The starting design is an 89-residue minibinder that lies against its target, a DUF3143 domain-containing protein, mainly along its third helix.

Target sequence: MAQLTPQSPLYNFPLPEIEAWLKKMGCDQNPQELNCWYVKKGNWEAEITLDIEDICVSYLNAGADGSDIKRAFPYSLSRQDIEDAVFSGP

Starting binder: NPYIYIDREGLKELKKILEALAAEAIKSGAAKKVKKFLKKIASKIVQSDEPEVEIDIGGKAKFRVPREYMLRVAILLSQIIRKLERALQ

In silico complex, binder last:
């Protein structure tokens, strides 16, 4: 495999690098469900699930009615694109 | 034996096979043995720099995992291994 960059598709990264990247971004891994991650930023919080079809993000209680806002991203997006989309918040 | 090529449907089939394997391993007391086996497979996938990896689950069928699906297969294996670890605690 050629050298990985933030512009490389997410699916090209080995799982330990994905886990290290999520930790660096401030996420905490769920010890019961290893593909599930939690992040709290100043004014929003989210659950990030590395699902087998896509990456699922649920921004908790972010809707005007207090509902969750849910988004999904394909693994073919670059790590940088996913980083920008997810950690910018709802 | 023929290969199952991992695409979208192949990944779903692998998931079913691994879930059944884990459930049977827990029921029969083989969780530790199956966990060690699956860790070897996960290591092979994580360490590969090849465009495809061959994995063998259960001896009768083989899977060919293209680069595009290696991360997702690794994620699936990590979840199954964790389930087996919890059963051993």

On that helix, binder L71, A74 and I75 cover a hydrophobic patch formed by target L10, Y11, L15, I18, L50 and Y75. Further along, binder Q79, R82 and R86 meet the target's P31–N35 loop. The first helix reaches target I52 and E53, and the second touches target P16. All structures and outcomes here are computed, and none is measured. Substitutions always refer to the binder.

## Trial 1: R72K

If R72K is engineered into this binder, the target is predicted to find it a far looser partner. Binder R72 rests against target I52 and Y75, whereas the lysine variant cannot be placed reliably. Both residues are positive, so charge alone seems insufficient here.

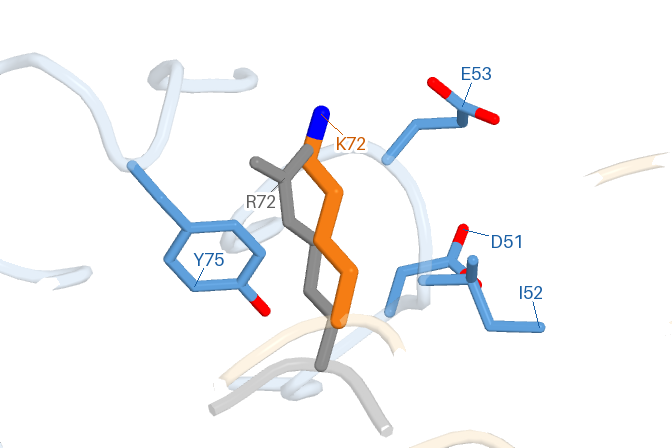
R72K, with the old side chain in gray, the new one in orange, and target D51, I52, E53 and Y75 in blue. Throughout, dashed lines are the polar contacts of just the one model drawn; the description keeps to bonds found in a majority of the models.

## Trial 2: L11M

Edited by L11M, the binder is expected to bind about as strongly. Methionine keeps leucine's contact with target I52, and binder R72 gains a hydrogen bond to the target's E53 backbone, without evident benefit. Leucine stays.

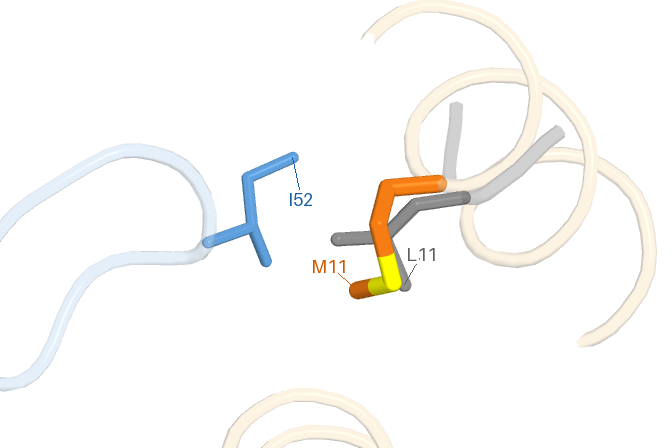
L11M beside target I52.

## Trial 3: R8I+R72F

The R8I+R72F variant, set against the best design so far, is a much weaker binder in the prediction. It removes the arginines that pair with target E53 and lean on target I52 and Y75, and no dependable binding arrangement emerges. Either substitution could be responsible.

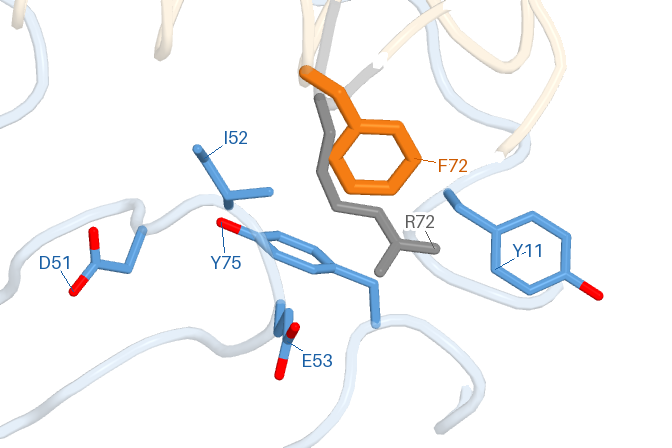
R72F among target Y11, I52, E53 and Y75.

## Trial 4: R86Y

Binding is computed for R86Y, which neither helps nor hurts appreciably. A hydrogen bond to target Q32 gives way to packing against the same residue, apparently an even trade. Arginine stays.

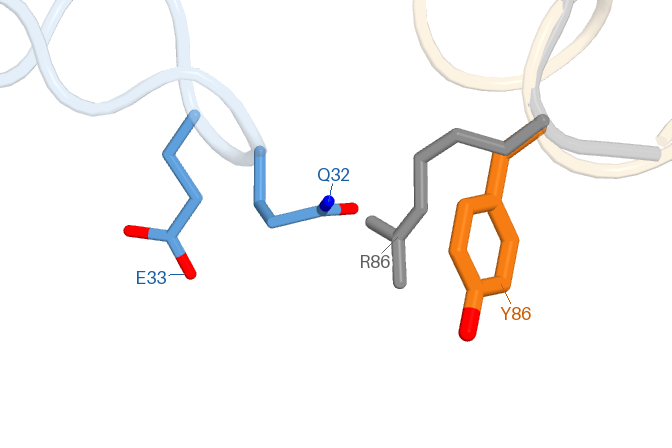
R86Y beside target Q32 and E33.

## Trial 5: R72Y

According to the prediction, R72Y makes the binder far worse at holding the target. Its placement again becomes uncertain. An aromatic ring seems a poor replacement for arginine's long, flexible side chain against target I52 and Y75.

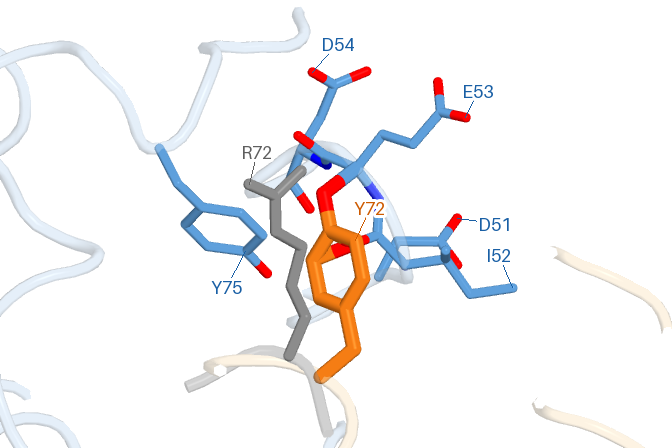
R72Y near target D51–D54 and Y75.

## Trial 6: V46L+R86S

With V46L+R86S built in, the target should find the binder a much looser partner, by prediction. Leucine adds bulk where valine touches target P16, and serine may be too short to reach target Q32 as arginine does. The modelled complex is too uncertain to show which matters.

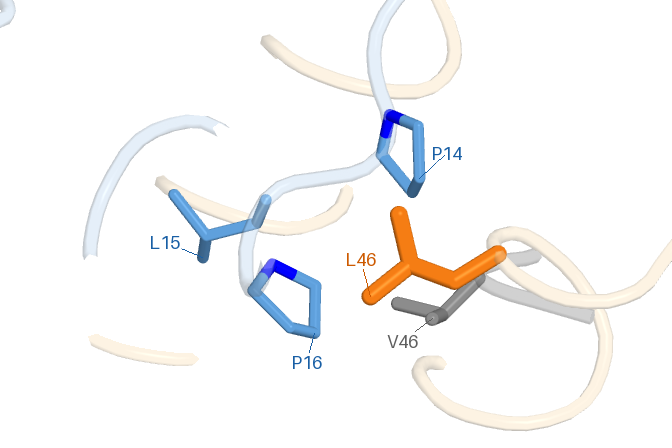
V46L, laid onto the earlier design's pose, beside target P14, L15 and P16.

## Trial 7: Q79I

Edited by Q79I, the binder is predicted to bind more strongly. Glutamine both touches and hydrogen-bonds to target N35, while isoleucine keeps only the packing. Burying a polar group means stripping away its water, so that hydrogen bond may have been worth little. Q79I is carried forward.

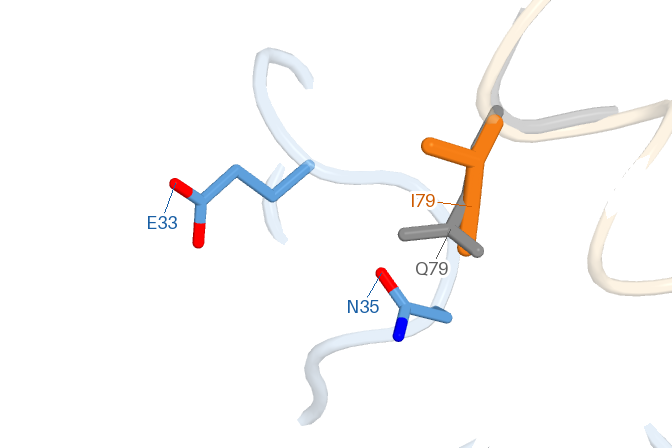
Q79I beside target E33 and N35.

## Trial 8: L71M

Set against the best design so far, the L71M variant is computed to be a far weaker binder. Leucine nestles among target L10, Y11, L15, I18 and Y75. Methionine loses target Y11, and binder I75 also loses target Y75. The patch appears to need leucine's particular shape as well as its hydrophobicity.

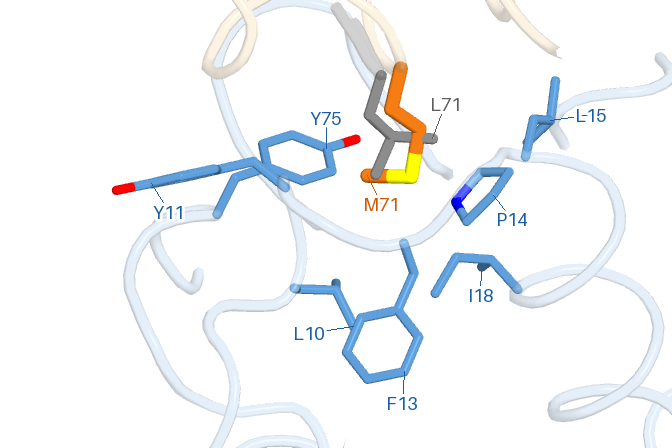
L71M among target L10, Y11, L15, I18 and Y75.

## Trial 9: R8Y+R67H

Binding is modelled for R8Y+R67H, which hurts it. Tyrosine touches target E53 but gives up the salt bridge, while histidine adds a hydrogen bond to the existing contact with target N12. The lost charge pair may outweigh that gain, though neither substitution is tested alone.

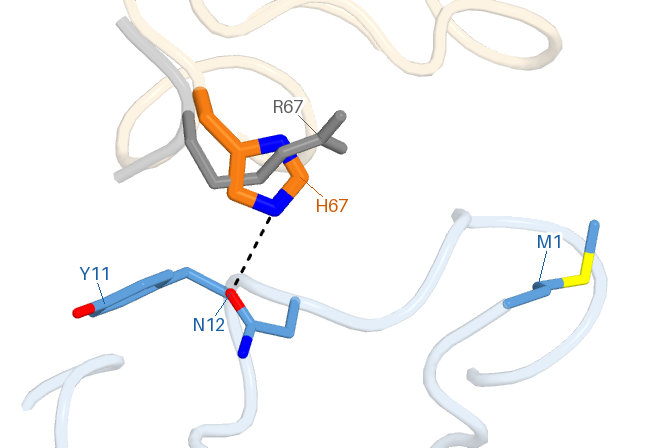
R67H near target M1, Y11 and N12.

## Trial 10: R82Q+R86K

According to the prediction, R82Q+R86K makes the binder better at holding the target. Glutamine keeps arginine's hydrogen bond to the target's P31 backbone and its packing against target L34, and adds a bond to the L34 backbone. Lysine still touches target Q32, with the hydrogen bond now going to its backbone.

An amide can both donate and accept hydrogen bonds, which plausibly suits an exposed loop. The credit belongs to the pair, however, and both are carried forward.

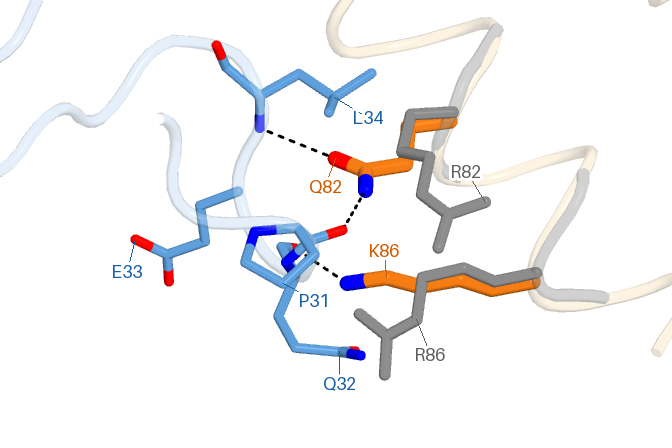
R82Q+R86K along target P31, Q32, E33 and L34.

## Trial 11: I75W+Q82Y

If I75W+Q82Y is introduced, the target is expected to find the binder a far looser partner. No trustworthy complex results. Tryptophan may crowd isoleucine's space among target L15, L50 and Y75, and tyrosine lacks the amide that bonds to the target's loop backbone.

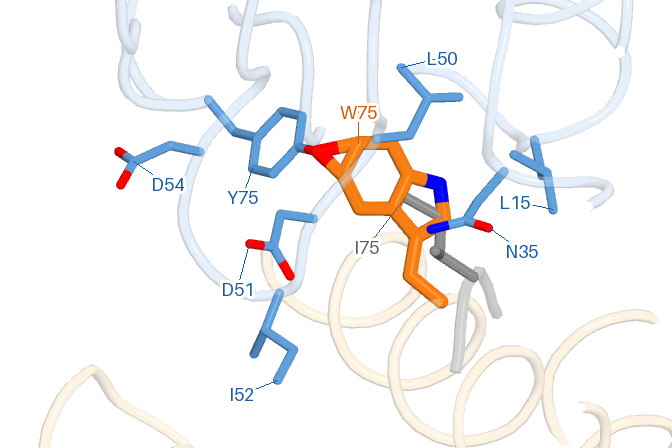
I75W among target L15, N35, L50, I52 and Y75.

## Trial 12: K12R

With K12R, the binder is predicted to bind about as strongly as before. Binder K12 now only grazes target E53, and arginine makes a salt bridge with it. Competition from water may leave that pairing little net value. Lysine stays.

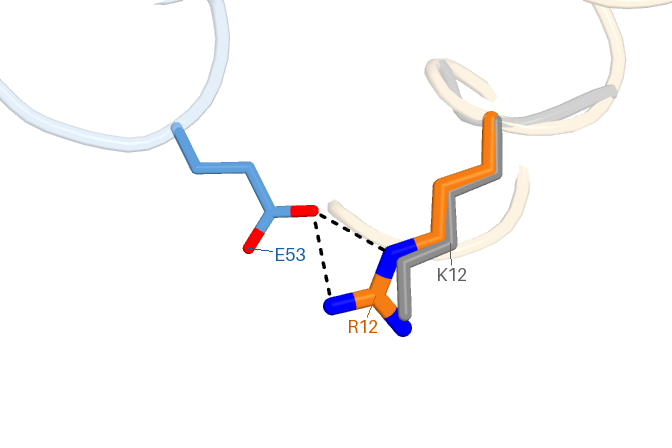
K12R beside target E53.

## Trial 13: Q82L

The Q82L variant is a weaker predicted binder than the best design so far. Leucine touches target Q32 and L34 but cannot make glutamine's hydrogen bonds to the backbone of target P31 and L34. A regained salt bridge between binder K12 and target E53 does not compensate, suggesting that those backbone bonds matter.

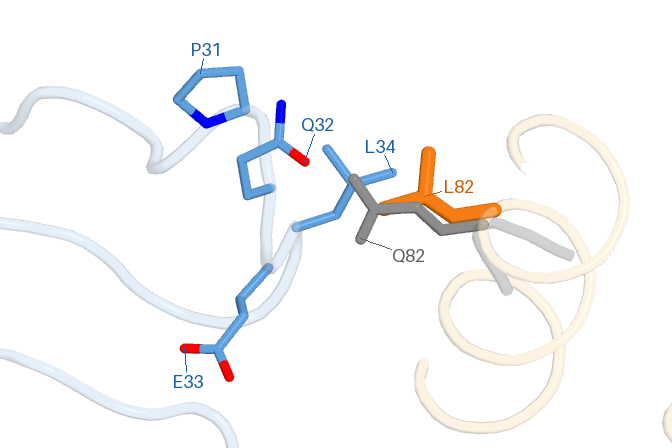
Q82L along target P31, Q32, E33 and L34.

## Trial 14: L71R+R72Q

Binding is computed for L71R+R72Q, which hurts it badly. The variant has no reliable placement. Putting a charge into the target's hydrophobic patch is probably costly, but removing arginine from beside target I52 and Y75 could also explain the drop.

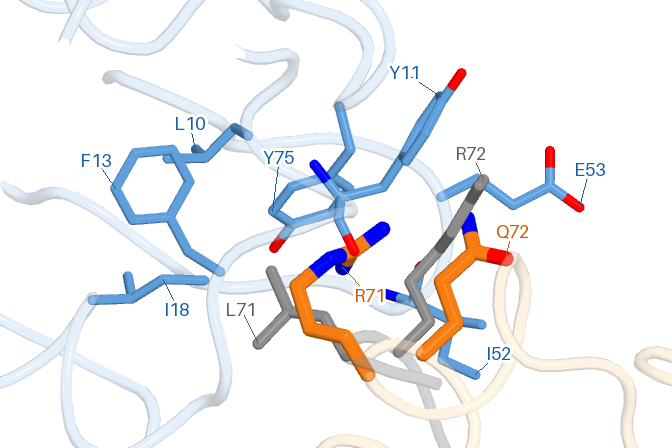
L71R+R72Q among target L10, Y11, I18, I52 and Y75.

## Trial 15: V46D

According to the prediction, V46D makes the binder better at holding the target. Aspartate keeps valine's contact with target P16, adds target P14, and hydrogen-bonds to the target's L15 backbone. Binder D49 also regains contact with target M1.

Target L15 begins a helical stretch, where backbone NH groups often lack partners, so a short carboxylate plausibly caps it. V46D is carried forward.

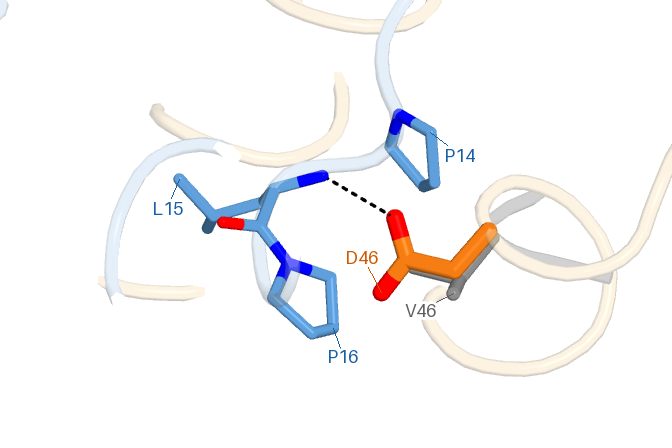
V46D beside target P14, L15 and P16.

## Trial 16: L71V+R72E

If L71V+R72E is engineered in, the target is predicted to find the binder a looser partner. The shorter valine loses target L10 and L15. Glutamate keeps target Y75 but trades target I52 for E53, bonding to its backbone. Elsewhere, binder R8 gains contact with target E53, binder K15 loses target I52, and binder D46 loses target P14 and its bond to target L15.

These scattered changes suggest that the whole binder shifts. The contacts do not explain why the penalty is milder than in other trials at these positions.

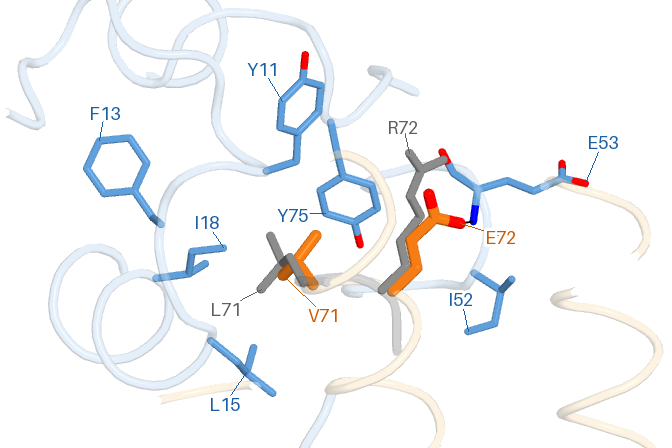
L71V+R72E among target Y11, L15, I18, I52, E53 and Y75.

## The final design and what the target wants

The best design overall carries V46D+Q79I+R82Q+R86K and is predicted to bind far better than the starting design.

Final binder: NPYIYIDREGLKELKKILEALAAEAIKSGAAKKVKKFLKKIASKIDQSDEPEVEIDIGGKAKFRVPREYMLRVAILLSIIIQKLEKALQ

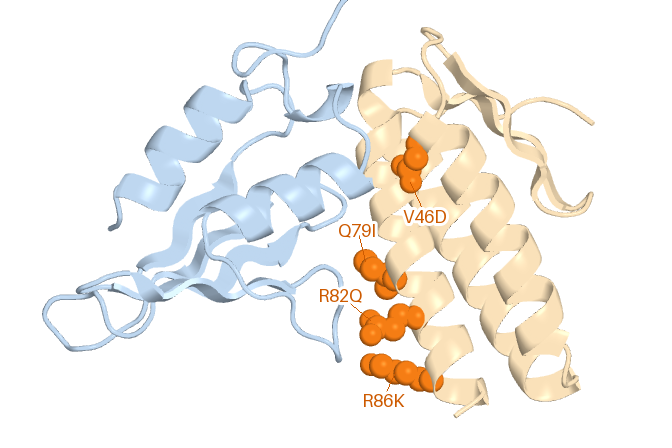
The whole final complex, with the target in pale blue, the binder in pale orange, and side chains that differ from the start as orange spheres.

The predictions favor a closely fitted core on the binder's third helix: L71 and I75 on the hydrophobic patch, and R72 against target I52 and Y75. Every variant altering these positions fares worse, even the conservative L71M and R72K, although binder I75 is changed only within a pair.

Around that core, they favor polar side chains that reach the target's backbone: aspartate at binder position 46 for target L15, and glutamine at 82, accompanied by lysine at 86, for the target's P31–L34 stretch. At binder position 79, hydrophobic isoleucine is preferred to glutamine.

Adding a salt bridge from binder position 12 to target E53 brings no clear predicted gain. The changes the predictions argue against are reshaping or charging binder L71, replacing binder R72, and trading binder Q82's backbone hydrogen bonds for packing alone.